# Designing a nanobody against a DUF1858 protein

The target is a DUF1858 domain-containing protein from Aquificota. Its binding site spans helices and loops, mixing hydrophobic and polar side chains.

Target sequence: MVKMRITEDIKVFHLLEEYPESEEVVRKYFAYFYQNRLVDIALKRLSIKGAFNVLDIPQEKREQFFRELYEKLNLEMPRNNNIE

Starting nanobody: QVQLVESGGGSVQAGGSLRLSCAASGRTDGIKLTAWFRQAPGKERENVAVILWNGEVLYYAESVKGRFTISRDNAKNTVYLQMNSLKPEDTAVYYCAALVLEKLPGGRKRLKLYWGQGTQVTVSS

Computed backbone of the complex, before any changes:
Amino acid sequence: MVKMRITEDIKVFHLLEEYPESEEVVRKYFAYFYQNRLVDIALKRLSIKGAFNVLDIPQEKREQFFRELYEKLNLEMPRNNNIE
Amino acid sequence: QVQLVESGGGSVQAGGSLRLSCAASGRTDGIKLTAWFRQAPGKERENVAVILWNGEVLYYAESVKGRFTISRDNAKNTVYLQMNSLKPEDTAVYYCAALVLEKLPGGRKRLKLYWGQGTQVTVSS
């Protein structure tokens, strides 16, 4: 694998750098961070898991985020569902 | 609303230590992270350290690593910045900021950044 593996432990900003197409999905689920110019404080510092926790995103929406992300990037999701 | 009050600033000679406190009051249950910033005269405000509500430290500026420690007291809604081995270039007004997830009427949410008024730290040679 040439690029970093996508897990909930990677930083949101790193996801955006490695996979620019992910921004559509990131903006959909993390829209609140784009308000009030919080990108540099939040998206540069938080992992995906951290961003979910800050926004109190429920588990089913977290799973939906990864399904939409993998679909957007044309990647196959890992079978064992450790992505939550 | 959330109010933040910094304390613990003052003057110290190089090599000394200070401990800053950031006490939060009001509707504090939505605080998700707290950060320390500083601003020296004529310079842009810079992020010094960031801590999550659960105690996880997310960030230290390179210029303060190994010398400053951010922490929080579970019982007091208070975040601290322990500043050791102070240098003249640490002279600045120090601000705490808190990122708060607020619930609005109708079930809507917002994130808002609240700031304290700042506390002066002066480090003399």

All structures and binding effects here are computed, not measured. Numbering runs sequentially along each chain, without an antibody scheme. Each trial mutates the parent, the best nanobody so far, and only improvements carry forward. Residues belong to the binder unless labelled as the target's.

## CDR2 and CDR3 side chains

Trial 1. Would you expect L52N, L99R and L111T to destabilise the complex?

Result: Yes, it is predicted to be greatly destabilised. In the parent, Leu111 nestles against target Tyr32, Phe33, Leu38 and Leu55, Leu99 meets target Leu38, and Leu52 grazes target Leu46. The variant cannot be placed reliably, perhaps because polar groups suit these hydrophobic surfaces poorly.

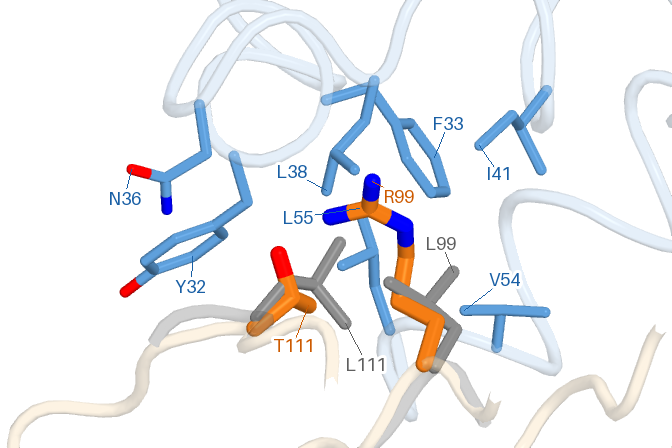
L111T and L99R overlaid on the parent's pose, with old side chains gray, new ones orange, and target residues, including Tyr32 and Leu38, blue. Dashes in these pictures mark polar contacts in a single prediction; the text counts only contacts that most of the models share.

Trial 2. True or false: the G55D, L58F, P105G variant binds less tightly than the parent.

Result: True, predicted binding is weaker. Phe58 keeps leucine's contacts with target Arg45 and Leu46, while positions 55 and 105 have no lasting contact before or after. The contacts leave the decline unexplained.

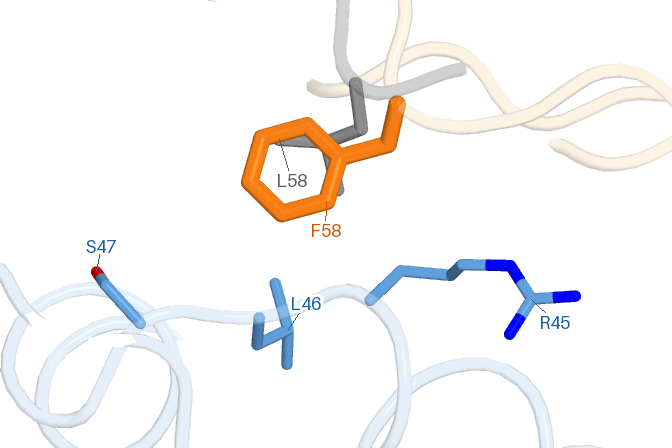
L58F beside target Arg45, Leu46 and Ser47.

Trial 3. Good or bad for binding: L52V with L101I?

Result: Very bad, the prediction says. The parent's Leu101 rests against target Leu55 and Asp56, and Leu52 brushes target Leu46. Both replacements branch nearer the backbone, which may spoil the fit, but no dependable structure emerges.

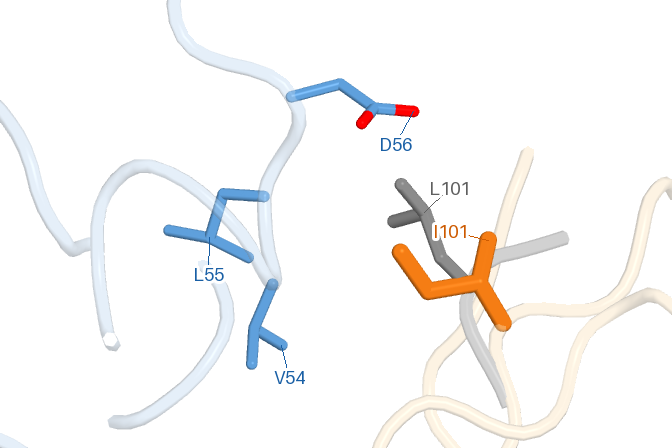
L101I near target Val54, Leu55 and Asp56.

## Around target Leu38, Ile41 and Leu46

Trial 4. Would the L33I, T34N variant bind better or worse than the parent?

Result: Better, as modelled, and it becomes the parent. Leu33 only skimmed target Ile41, whereas Ile33 engages target Ile41, Ala42, Leu46 and Val54. Ala35 now reaches target Ile41, framework Asn47 shifts its hydrogen bond from target Arg45 to the target Asp40 backbone, and Lys109 loses packing against target Tyr32. Isoleucine's shape plausibly fits better, though Asn34, without steady contact, could help indirectly.

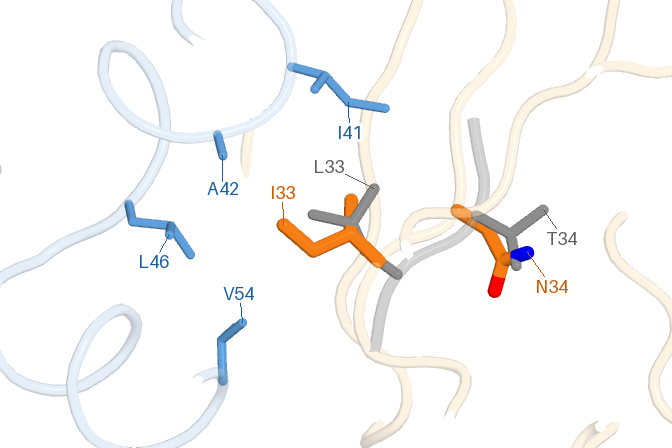
L33I and T34N with target Ile41, Ala42, Leu46 and Val54.

Trial 5. Would you expect L58D and L99V to destabilise the complex?

Result: Yes, severe destabilisation is predicted, with no reliable binding arrangement. Leu58 lay against target Arg45 and Leu46, and Leu99 against target Leu38. Although aspartate can pair with arginine, losing the nonpolar surface may cost more.

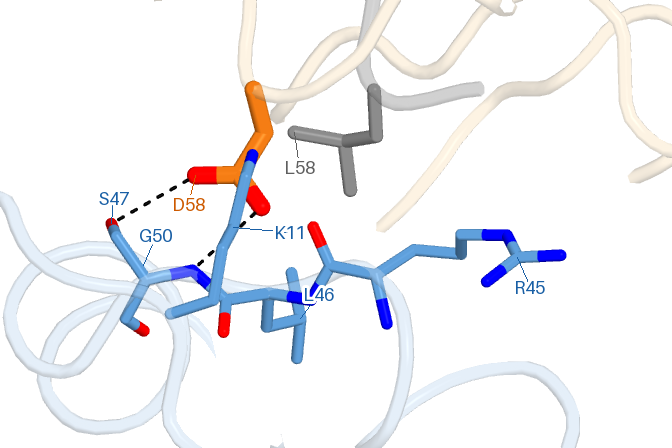
L58D near target Lys11, Arg45 and Leu46.

Trial 6. True or false: the L52N, K112V, L113A variant binds less tightly than the parent.

Result: True, computed binding is much weaker. Asn52 loses leucine's light touch on target Leu46 and Val54, Ala113 gives up target Leu38, and position 112 remains unengaged. Ile33 also loses target Ala42, suggesting that the disturbance spreads.

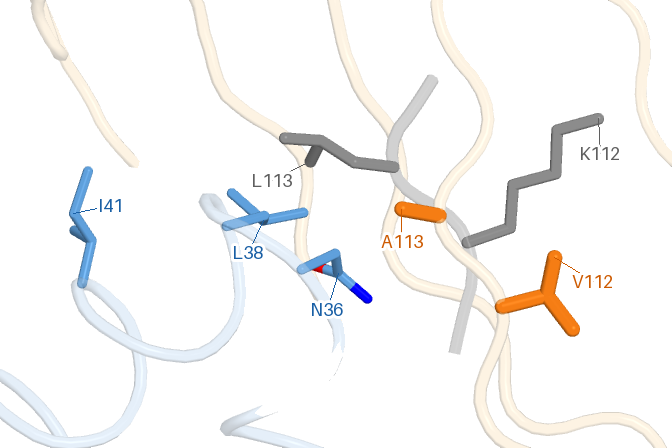
L113A and K112V with target Asn36, Leu38 and Ile41.

Trial 7. Good or bad for binding: K32M, A35W and L101I?

Result: Predicted to be very bad, leaving no trustworthy placement. Methionine cannot keep Lys32's salt bridge to target Asp56, tryptophan may crowd target Ile41 where Ala35 fitted, and Ile101 may disturb packing against target Leu55. Any could be responsible.

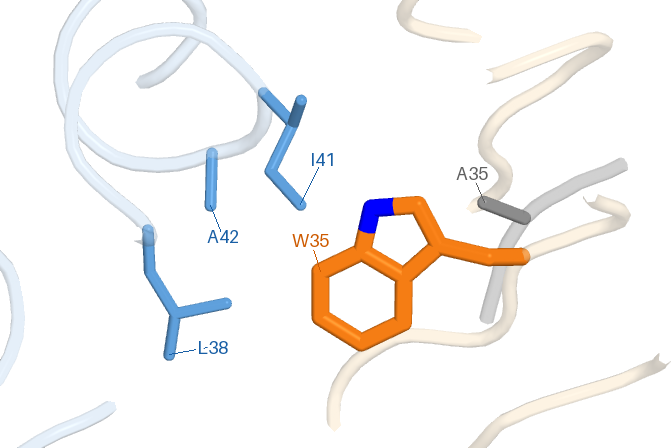
A35W beside target Leu38, Ile41 and Ala42.

Trial 8. Would the I33L, L58M, K109Y variant bind better or worse than the parent?

Result: Worse, by prediction. Of isoleucine's partners, Leu33 retains only target Leu46. Met58 trades packing against target Arg45 for a backbone hydrogen bond to target Lys11, and position 109 loses its backbone bond to target Tyr32. Thinner packing is a plausible cause.

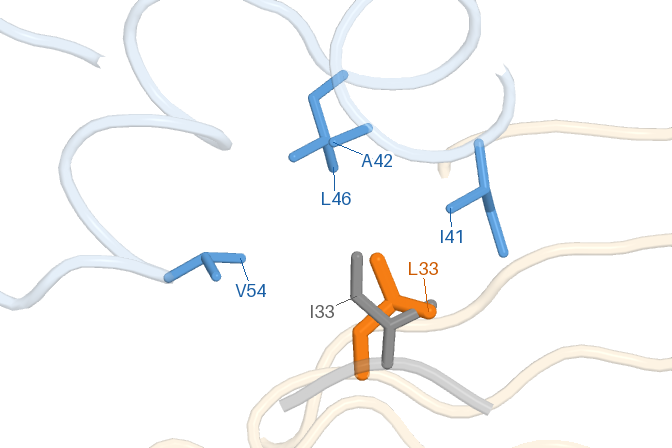
I33L among target Ile41, Ala42, Leu46 and Val54.

## CDR3 beside target Leu55

Trial 9. Would you expect R110M and L111F to destabilise the complex?

Result: Yes, the modelled complex is far less stable. Phe111 keeps target Tyr32 and Leu55 and gains target Val54, but leaves target Phe33 and Leu38. The ring may be too bulky for leucine's niche. Met110 loses only a faint contact with target Tyr32.

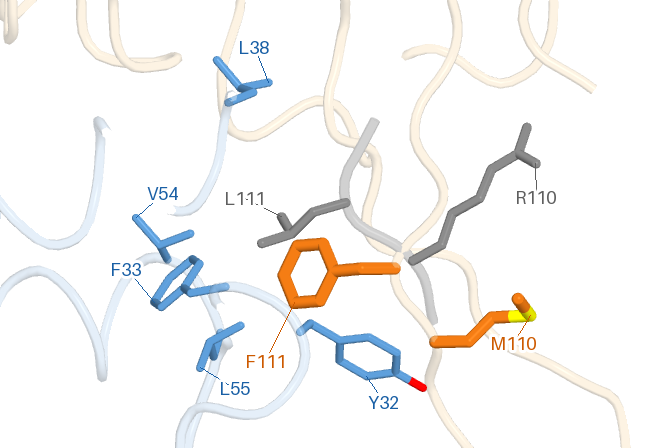
L111F and R110M with target Tyr32, Phe33, Leu38 and Leu55.

Trial 10. True or false: the Y59G, L101Y variant binds less tightly than the parent.

Result: True, weaker binding is expected. Gly59 surrenders most of tyrosine's contact with target Arg45. Tyr101 adds a hydrogen bond to the target Leu55 backbone but loses target Asp56. The new bond apparently cannot cover the losses.

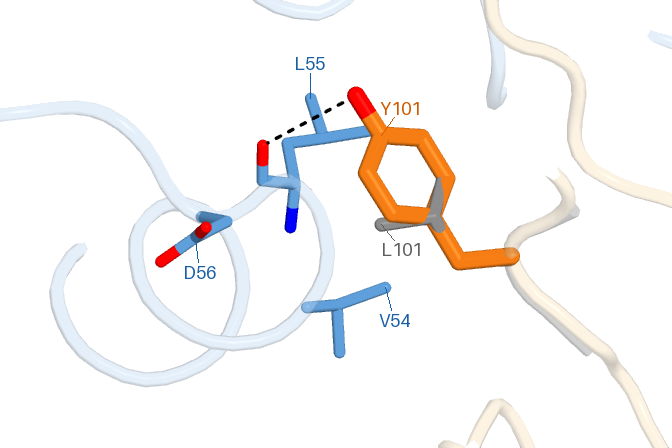
L101Y near target Val54, Leu55 and Asp56.

Trial 11. Good or bad for binding: A35R with L111W?

Result: Very bad in the prediction, which yields no convincing complex. Ala35 sat against target Ile41, and Leu111 among target Tyr32, Phe33, Leu38 and Leu55. Either larger replacement could overfill its space.

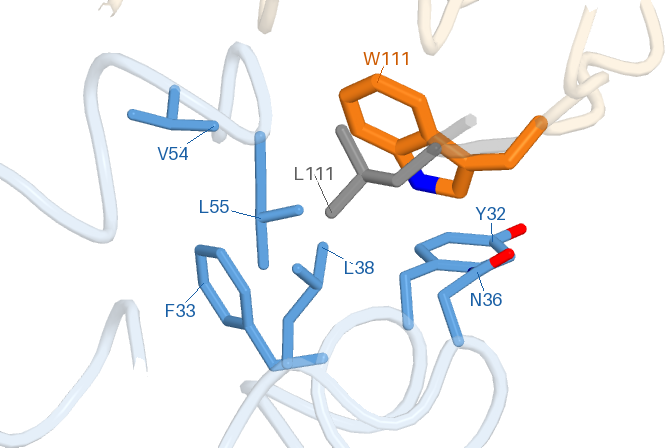
L111W with target Tyr32, Phe33, Leu38 and Leu55.

Trial 12. Would the A97T, L101A variant bind better or worse than the parent?

Result: Worse, as computed. Ala101 no longer reaches target Leu55 or Asp56, and Thr97 loses alanine's glancing contact with target Ile41. Together with the isoleucine and tyrosine variants, this suggests that both length and shape matter at position 101.

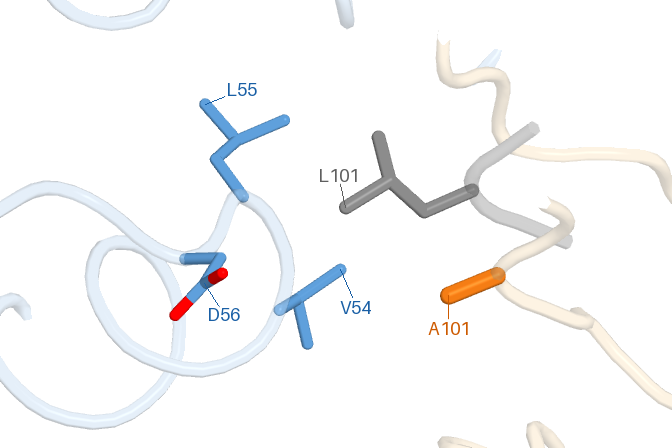
L101A near target Val54, Leu55 and Asp56.

## From target Leu38 to Asn53

Trial 13. Would you expect I33L and W53S to destabilise the complex?

Result: Yes, lower stability is predicted. Leu33 merely brushes target Ile41 where isoleucine packed broadly, and little Ser53 loses tryptophan's contact with target Asn53. Both probably reduce the buried surface.

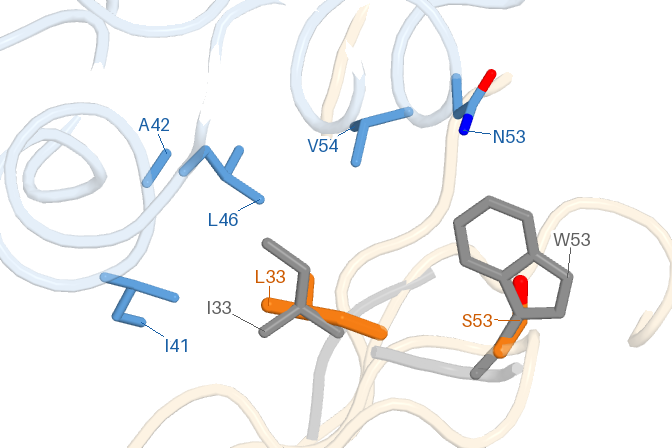
I33L and W53S with target Ile41, Leu46 and Asn53.

Trial 14. True or false: the L99V, K112V, L113A variant binds less tightly than the parent.

Result: False; it is predicted to bind more tightly and becomes the parent. Position 99 switches from target Leu38 to target Ile41, which Ile33 and Ala35 release. Val112 now grazes target Leu38, while Ala113 only skims it. Smaller side chains may let CDR3 settle differently. Trial 6 shared K112V and L113A, so the contrast points to harm from L52N, help from L99V, or both.

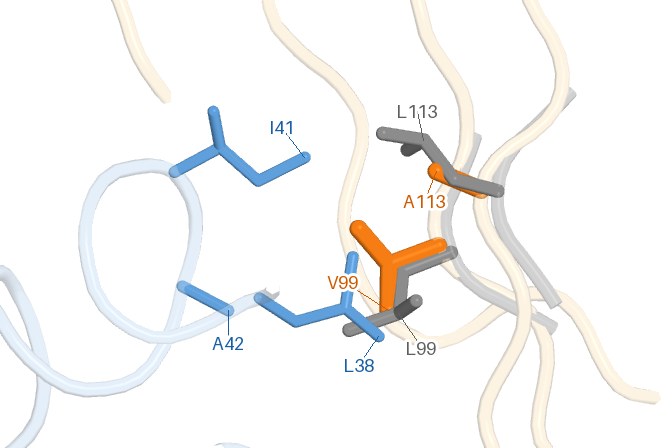
L99V and L113A beside target Leu38, Ile41 and Ala42.

Trial 15. Good or bad for binding: L58F, K103R and A113L?

Result: Very bad, as modelled. Arg103 gains a salt bridge to target Asp56, Leu113 presses against target Ile41, and Phe58 retains target Arg45 and Leu46. However, Ile33 loses target Leu46, so local gains may come at the expense of overall fit.

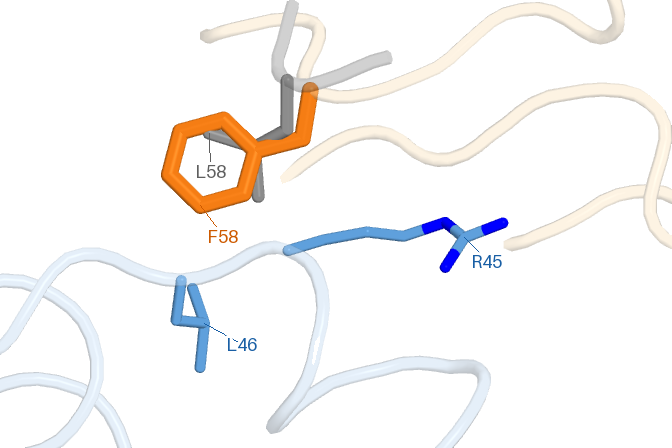
L58F beside target Arg45 and Leu46.

Trial 16. Would the W53D, R110K variant bind better or worse than the parent?

Result: Much worse, by prediction. Asp53 abandons target Asn53, while Lys110 gains just a light touch on target Tyr32. Ile33 loses target Leu46, and Leu111 its backbone hydrogen bond to target Asn36. As with serine, removing tryptophan's broad ring may be costly.

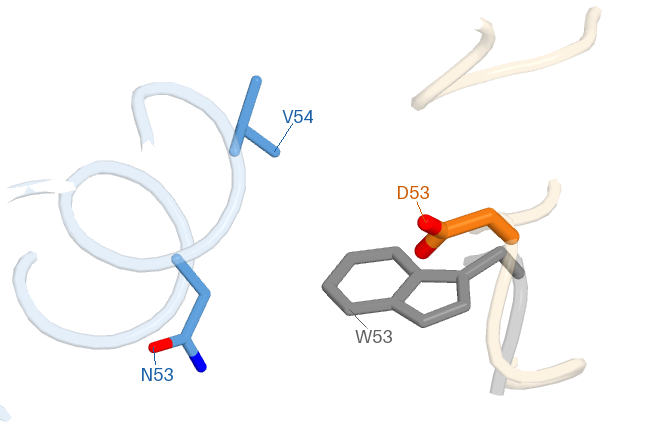
W53D near target Asn53 and Val54.

Trial 17. Would you expect V50A and L58S to destabilise the complex?

Result: Yes, computed stability falls. Ser58 makes a backbone hydrogen bond to target Lys11 but gives up target Arg45 and Leu46, and Ala50 loses a slight contact with target Arg45. Nonpolar packing again seems worth more than the added bond.

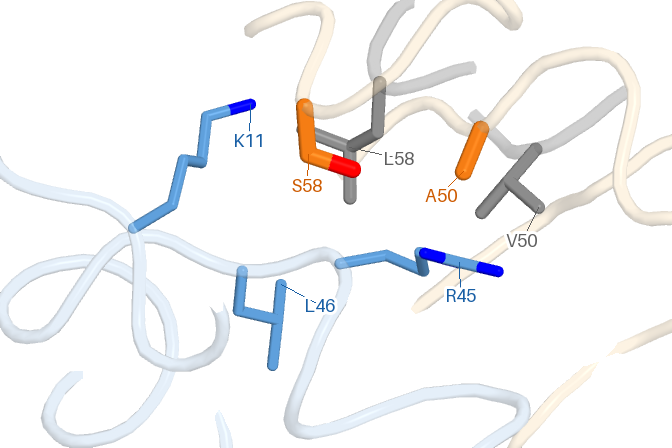
L58S and V50A with target Lys11, Arg45 and Leu46.

## The whole interface

The best design comes from trial 14. It carries L33I, T34N, L99V, K112V and L113A, and is predicted to bind far better than the starting nanobody, with moderate confidence in its modelled interface.

Final sequence: QVQLVESGGGSVQAGGSLRLSCAASGRTDGIKINAWFRQAPGKERENVAVILWNGEVLYYAESVKGRFTISRDNAKNTVYLQMNSLKPEDTAVYYCAAVVLEKLPGGRKRLVAYWGQGTQVTVSS

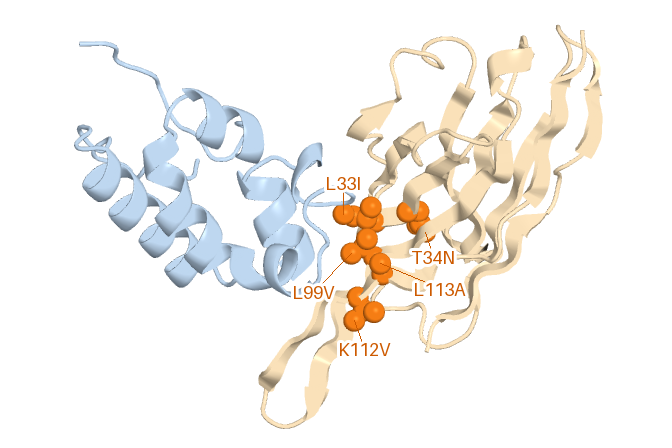
The final complex, with the target pale blue, the binder pale orange and mutated side chains as orange spheres.

The predictions favor closely fitted aliphatic side chains: Leu111 against target Tyr32, Phe33, Leu38 and Leu55; Ile33 against target Ala42, Leu46 and Val54; Leu58 against target Arg45 and Leu46; Leu101 against target Leu55; and Val99, alongside a small Ala113, against target Ile41. Around them, aromatic Phe37, Trp53 and Tyr59 cover target Ile41, Asn53 and Arg45 respectively, and positive Lys32 pairs with target Asp56.

They disfavor bulk at binder positions 35 and 111, polar replacements at 52, 53, 58 and 111, and even hydrophobic substitutes for Leu58 or Leu101. Because every trial combines mutations, these individual preferences remain inferences. Overall, predicted binding benefits more from preserving hydrophobic fit than from adding a hydrogen bond or salt bridge.